# Substitutions in a helical minibinder against a tetracycline repressor-like domain

The surface covered by the binder was a largely helical face of a tetracycline repressor-like C-terminal domain-containing protein from Actinomycetes. Leucines, alanines and aromatic rings formed its nonpolar middle, with charged side chains around the rim. The 86-residue minibinder laid two helices across it. Nothing here was measured; all structures and outcomes are computed predictions.

Target sequence: MRSKCAAQGTGDVVADLREVMTKAVDLLGRPPWGPLYQALIGEAQHDPEVAAALNRRFIEPQAADTLTRLKAAKDRGELAGDFDIDLAFDILSGPLYYRLLITQQPITYDYIDRVLRAVFAGMSPRSGMSTT

Starting binder sequence: MSKKEIKKILEEKRMEILYEMKELLDKLIALLAMLRKLRSSDDEDDDEDPEKSEEKKKEIKEEVFEIIDESEGLVKKWKIIMKLLD

Here is the predicted structure of the unmutated complex.
């Protein structure tokens, strides 16, 4: 029987992250959650206690899910050993919050697909990039 | 209980969560509008009592924390229901 760690990962980091980001679209891109997050983030700029509560209750748990999947993919060898997980998380998350807070453009499933493709464009063996 | 009956119950629970979230959002927007007005009054030379203004702000902020807590609970329930409906 395969180990639980191997069974937990699908062996495809992009598919794992798409699952997480699809849920983020359903929360951030839809009423009533999107407007609620927008309002709370706005108040957090005025009040550190609100910022701390929002971070503990929403931001950290959602970030942990994404970071756990990125770490698992790195442990499986799907990502280079020097892959910058923290930067990847910021690049994956940033476009969602940019649309939520700044442009107020729609956050859609197509948009997260484009974000994922941009972040992982060099993962294909045929399209791999030289480090030089 | 049949798979069809379970799915119906889960869809009803999903709709209840969305309704509760909408109520929290409406309350939050009203609370933040009140905070904005209190902050504007503090910047103006009004005759309003500063101690009562700060107490009102504190009461509103406590309601905002309650909304954060309730929303966290609803997000957890939402994630469970969506996984079971998959």
């Amino acid at each position: 029987m395969r180990s639980k760690c191997a069974a937990q990962g699908t062996g495809d980091v992009v598919a794992d992250l798409r699952e997480v980001m699809t849920k983020a679209v359903d929360l951030l891109g839809r009423p009533p959650w999107g407007p609620l997050y927008q309002a709370l983030i706005g108040e957090a700029q005025h009040d550190p206690e609100v910022a701390a509560a929002l971070n503990r209750r929403f931001i950290e748990p959602q970030a942990a899910d994404t970071l756990t999947r990125l770490k698992a993919a790195k442990d499986r060898g799907e990502l280079a050993g020097d892959f910058d997980i923290d930067l990847a998380f910021d690049i994956l998350s940033g476009p969602l919050y940019y649309r939520l807070l700044i442009t107020q453009q729609p956050i859609t499933y197509d948009y997260i697909d484009r974000v994922l493709r941009a972040v992982f464009a060099g993962m294909s063996p045929r399209s791999g990039m030289s480090t030089t | 209980m049949s798979k069809k009956e379970i799915k119906k119950i889960l869809e009803e629970k999903r709709m209840e969560i969305l309704y509760e979230m909408k109520e929290l959002l409406d309350k939050l927007i009203a609370l933040l509008a009140m905070l904005r007005k209190l902050r504007s009054s503090d910047d103006e030379d009004d005759d309003e009592d500063p101690e009562k203004s700060e107490e009102k702000k504190k009461e509103i902020k406590e309601e905002v924390f309650e909304i954060i807590d309730e929303s966290e609970g609803l997000v957890k329930k939402w994630k469970i229901i969506m996984k079971l409906l998959d």

Each mutant was made from, and compared with, the best design so far, initially the starting binder.

## 1. V64A

Val64, in the binder's second helix, only grazed target Leu40. The alanine mutant was expected to be a much weaker binder. It gave no reliable bound structure. So light a contact hardly explains this, although valine may have supported neighbouring side chains.

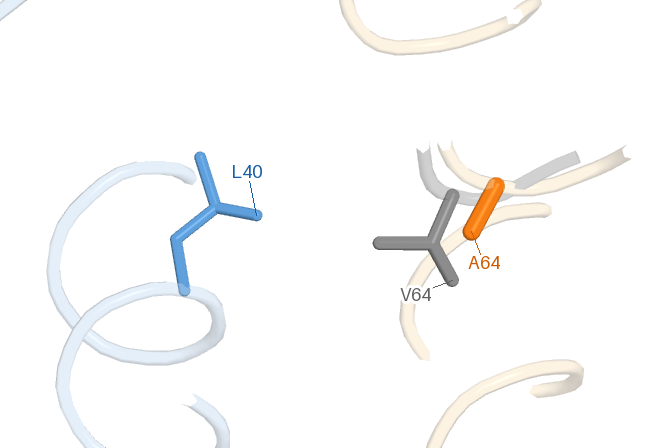
V64A is shown beside target Leu40, with the old side chain gray, the new one orange and target residues blue. The close-ups each come from a single predicted structure, whose polar contacts are dashed; the description keeps to bonds found in a majority of the models.

## 2. K61Y

Binder Lys61, also in the second helix, formed salt bridges with target Asp47 and Glu49. With tyrosine, predicted affinity fell. The new residue hydrogen-bonded to Asp47 and lay against it and target Glu49 and Val50, while binder Ile68 lost touch with target Arg57. A rigid ring probably suited this acidic rim less than a flexible polar chain.

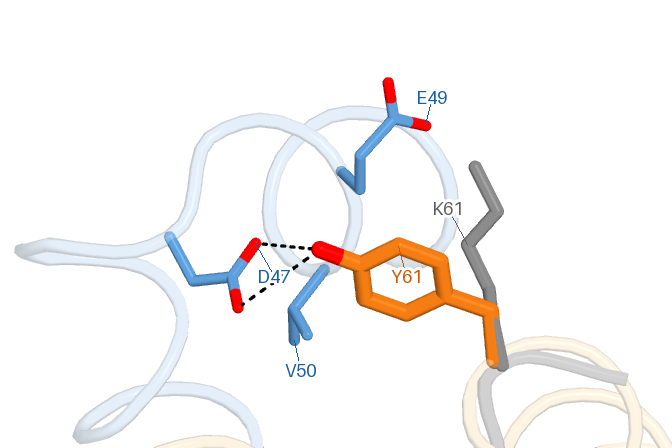
K61Y is shown with target Asp47, Glu49 and Val50, the old binder superimposed on the new pose.

## 3. I68V

Binder Ile68, midway along the second helix, rested against target Leu40, Ala53, Arg57 and Phe58. The valine mutant ranked lower. It reached only Leu40 and Phe58, suggesting that removing a methyl group left the site underfilled.

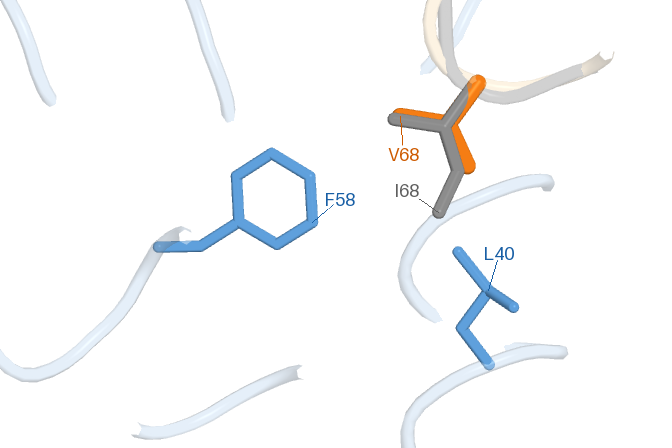
I68V is shown with target Leu40 and Phe58, the old binder overlaid on the new pose.

## 4. K61Q

Glutamine replaced binder Lys61, the partner of target Asp47 and Glu49. Predicted affinity was essentially unchanged, and lysine stayed. The amide hydrogen-bonded to both acids, and binder Val64 gained contact with target Val50. A flexible hydrogen-bond donor apparently sufficed without a positive charge.

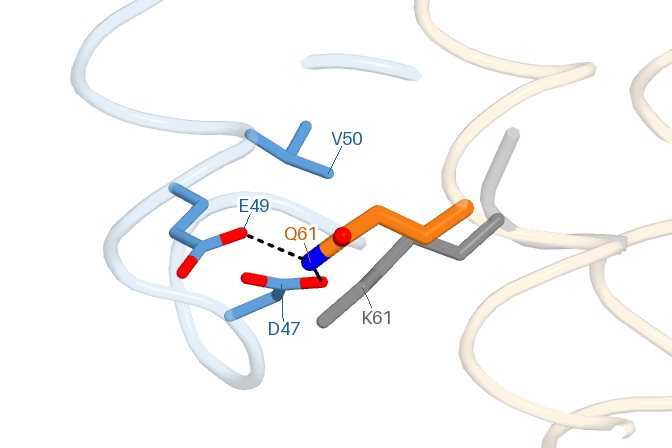
K61Q is shown near target Asp47, Glu49 and Val50.

## 5. F65N

The ring of binder Phe65, in the second helix, covered target Glu49, Val50 and Ala53. Asparagine was expected to reduce affinity sharply. No dependable complex emerged, plausibly because a small amide could not cover the nonpolar valine and alanine.

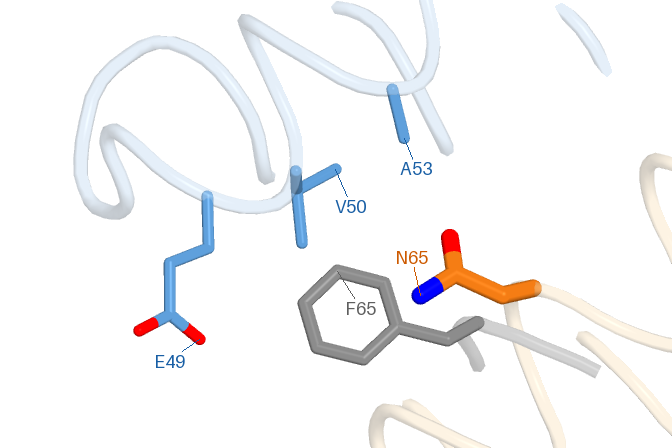
F65N is shown facing target Glu49, Val50 and Ala53.

## 6. I67R

Ile67, in the binder's second helix, made marginal contact with target Leu36. The arginine mutant ranked far lower. Its placement on the target was uncertain, and the original contact explains little. A long, charged chain may have been hard to accommodate beside the nonpolar middle.

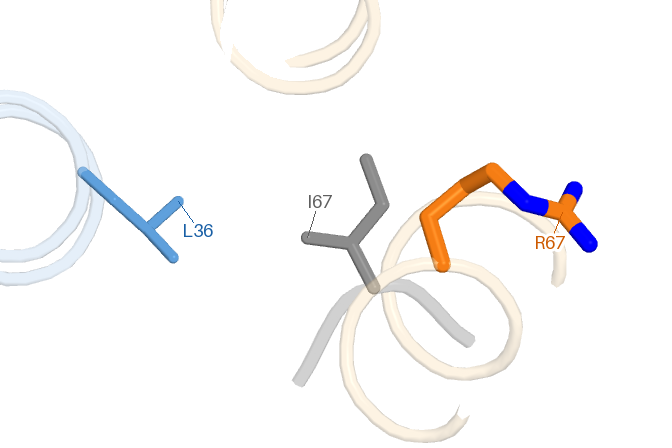
I67R is shown next to target Leu36.

## 7. I68F

Phenylalanine took the place of binder Ile68 among target Leu40, Ala53, Arg57 and Phe58. This mutant was expected to be a weaker binder. The ring reached target Leu54 but lost Phe58, keeping the other partners. Since smaller and larger hydrophobic residues both fared worse, the site seemed to select for shape.

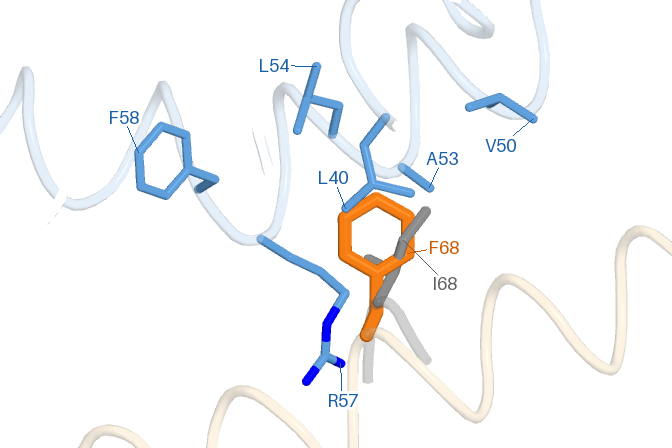
I68F is shown among target Leu40, Val50, Ala53, Leu54, Arg57 and Phe58.

## 8. I68N

Binder Ile68, which touched target Leu40, Ala53, Arg57 and Phe58, became asparagine. Predicted affinity fell steeply. The model settled on no trustworthy arrangement. Burying an amide costs its hydrogen bonds to water, which this mostly nonpolar site probably could not replace.

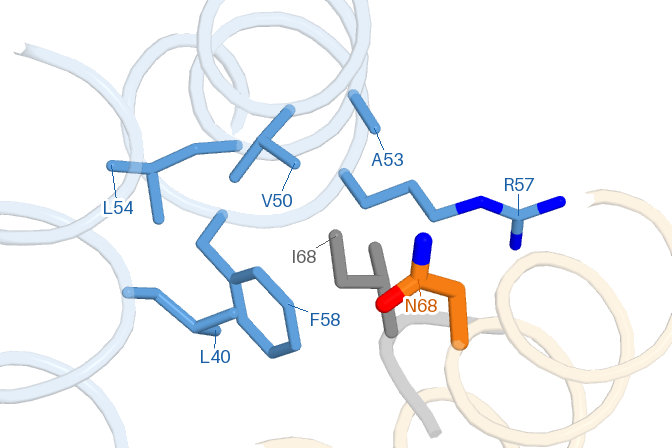
I68N is shown with surrounding target residues, including Leu40, Ala53, Arg57 and Phe58.

## 9. F65D

Aspartate replaced binder Phe65 over target Glu49, Val50 and Ala53. The mutant ranked far below the best design so far. Its binding mode was unresolved. Like asparagine, aspartate presumably left the nonpolar patch uncovered, and Glu49 may also have repelled it.

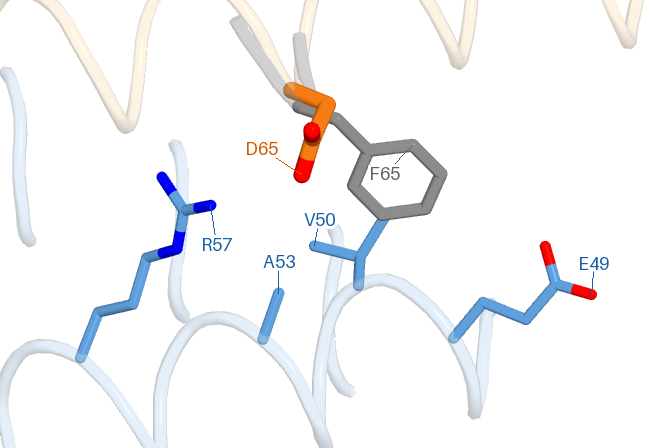
F65D is shown with target Glu49, Val50, Ala53 and Arg57.

## 10. L35Y

Leu35, in the binder's first helix, just brushed target Glu43. Tyrosine was expected to reduce affinity greatly. No credible complex was obtained. The faint original contact does not account for this, though the larger ring may have crowded the interface or the binder's own helices.

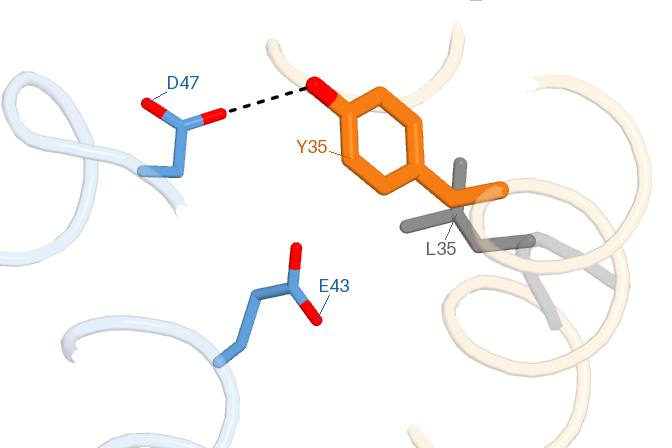
L35Y is shown near target Glu43 and Asp47.

## 11. F65R

Binder Phe65, lying on target Glu49, Val50 and Ala53, was changed to arginine. Predicted affinity fell, though less than with asparagine or aspartate. The bound structure was again uncertain. Arginine's long chain and opposite charge to Glu49 may have compensated partly, but the site seemed to prefer a nonpolar ring.

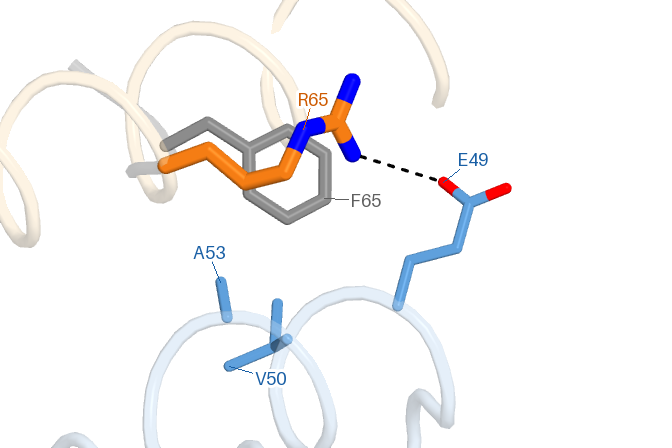
F65R is shown opposite target Glu49, Val50 and Ala53.

## 12. L32D

Binder Leu32, in the first helix, touched target Ala39 and Glu43. The aspartate mutant ranked about the same and was not adopted. It lost that packing and brought a like charge close to Glu43, while binder Ser71 gained contact with target Trp33. These contacts do not readily explain the tolerance; perhaps water screened the charges.

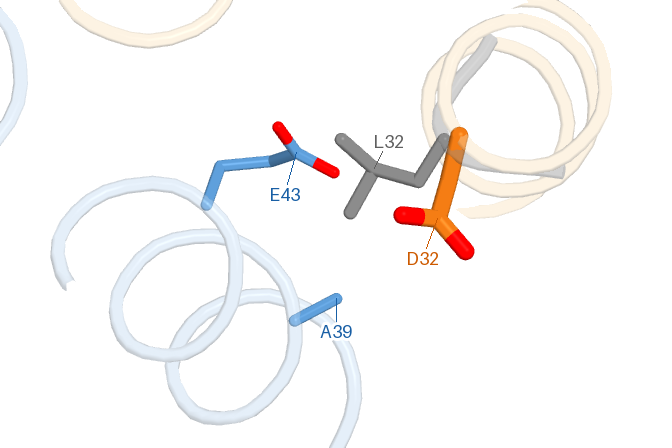
L32D is shown beside target Ala39 and Glu43.

## 13. I68P

Proline was substituted for binder Ile68, the neighbour of target Leu40, Ala53, Arg57 and Phe58. A much weaker binder was expected. The mutant could not be placed reliably. Proline lacks the backbone hydrogen that a helix needs, so it probably distorted the second helix as well as underfilling the site.

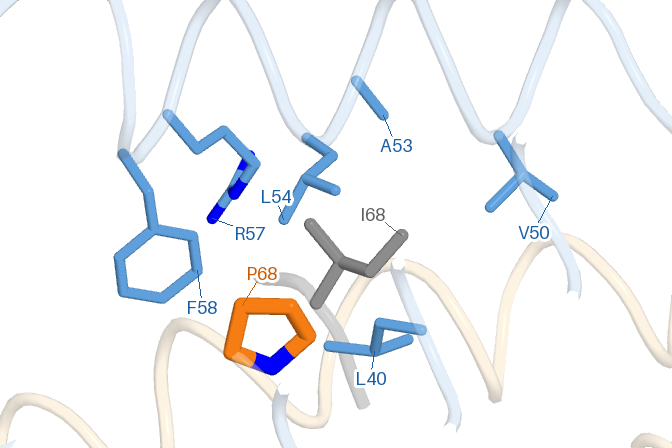
I68P is shown among target residues including Leu40, Ala53, Arg57 and Phe58.

## 14. K79L

Binder Lys79, late in the second helix, scarcely reached target Gln62. Leucine was expected to enhance affinity, and this mutant became the best design so far. Leu79 settled against target Lys23 and Leu27, and binder Ser71 met target Trp33. The substitution likely extended the nonpolar interface while removing a positive charge from the vicinity of Lys23.

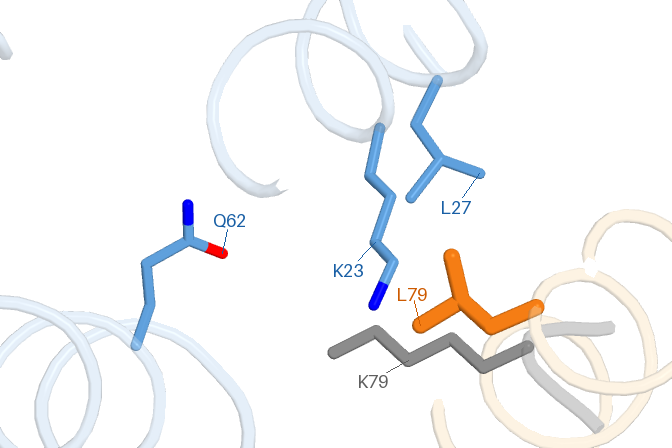
K79L is shown with target Lys23, Leu27 and Gln62.

## 15. L28M

In the K79L design, binder Leu28 of the first helix sat against target Leu36 and Leu40. With methionine there, the design ranked lower, so leucine remained. Methionine kept both partners and added target Ala39, so lost contacts were not the explanation. Its more flexible chain may have been costlier to fix in place.

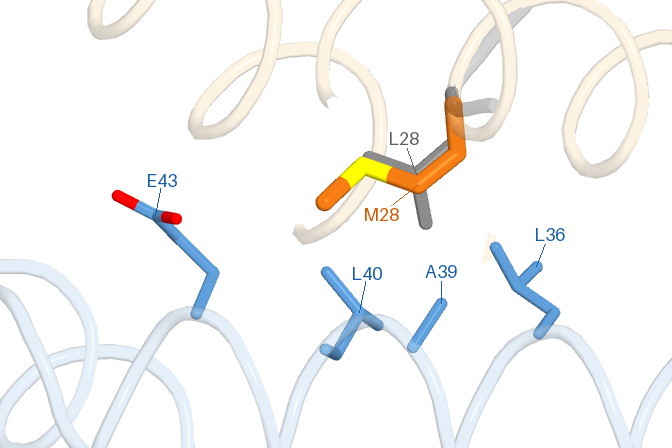
L28M is shown with target Leu36, Ala39, Leu40 and Glu43.

## 16. W78Y

Binder Trp78, late in the second helix, leaned on target Leu27. Predicted affinity rose with tyrosine, making W78Y/K79L the best design so far. Tyr78 also lay against Leu27, which leaves the gain unexplained by contacts alone. The smaller ring may have fitted this edge more comfortably.

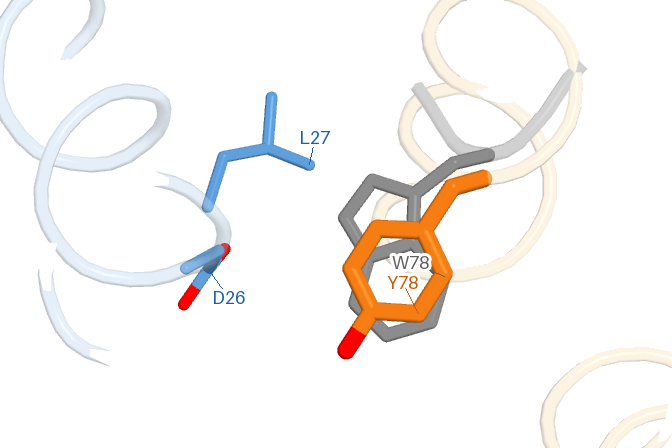
W78Y is shown beside target Asp26 and Leu27.

## 17. L18N

Binder Leu18, in the first helix, contacted Pro32 in the target. The asparagine mutant was expected to be a stronger binder, and the substitution was carried forward with W78Y/K79L. Asn18 retained the Pro32 contact and hydrogen-bonded to target Trp33, which likely helped seat this end of the helix.

Packing shifted elsewhere too. Binder Ile17 and Met21 gained contact with Trp33, and Met21 with target Leu36. Binder Leu28 drew away from target Leu36 and Ala39, and binder Ser71 from Trp33.

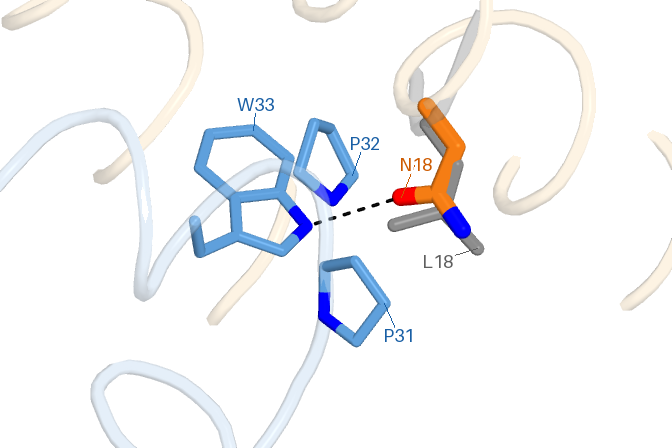
L18N is shown with target Pro31, Pro32 and Trp33.

## 18. E72Q

Binder Glu72, in the second helix, lay against target Arg57 and Phe58 and formed a salt bridge with the arginine. Glutamine made predicted affinity fall sharply, so glutamate was kept. Gln72 still touched Phe58 and hydrogen-bonded to target Gln62, but lost Arg57.

Other contacts rearranged: binder Ser71 gained a hydrogen bond to target Tyr37, for example, while binder Arg39 left target His46. Because the two side chains are similar in size, the missing charge was the likeliest cause.

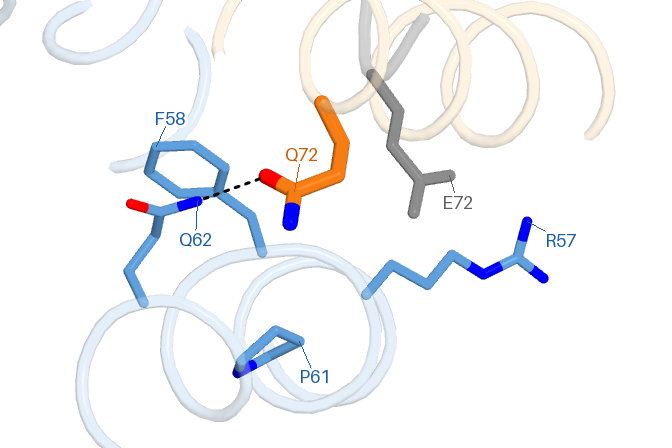
E72Q is shown with target Arg57, Phe58, Pro61 and Gln62.

## What the target wants from a binder

The best design overall was L18N/W78Y/K79L. It ranked far above the starting binder, and its interface was modelled with confidence.

Final binder sequence: MSKKEIKKILEEKRMEINYEMKELLDKLIALLAMLRKLRSSDDEDDDEDPEKSEEKKKEIKEEVFEIIDESEGLVKKYLIIMKLLD

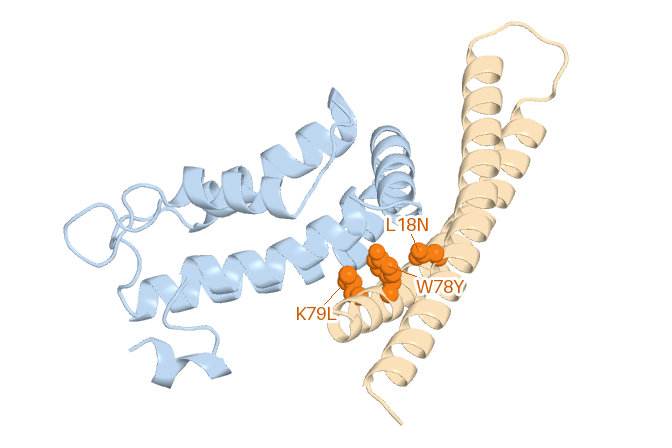
The final complex is shown with the target pale blue, the binder pale orange and side chains that differ from the start as orange spheres.

The predictions favored a closely fitted nonpolar centre. Binder position 68 did best with isoleucine, against target Leu40 and Ala53, and position 65 with phenylalanine, over target Val50 and Ala53. Leucine was preferred to methionine at binder position 28. Binder Met21, Leu25 and Val75 covered the region around target Trp33 and Leu36, but were not varied.

Around that centre, the models favored an acid at binder position 72 to pair with target Arg57, and a flexible donor, lysine or glutamine, at position 61 facing target Asp47 and Glu49. The gains came at one end of the interface. Binder Asn18 hydrogen-bonded to target Trp33, while binder Tyr78 and Leu79 covered target Leu27. In the final model, Tyr78 also hydrogen-bonded to the backbone of target Asp26.

The predictions argued against polar residues at binder positions 65 and 68, resizing Ile68 or replacing it with proline, and neutralizing Glu72. They also disfavored shrinking binder Val64, charging Ile67 or enlarging Leu35, even though these residues made little direct contact with the target.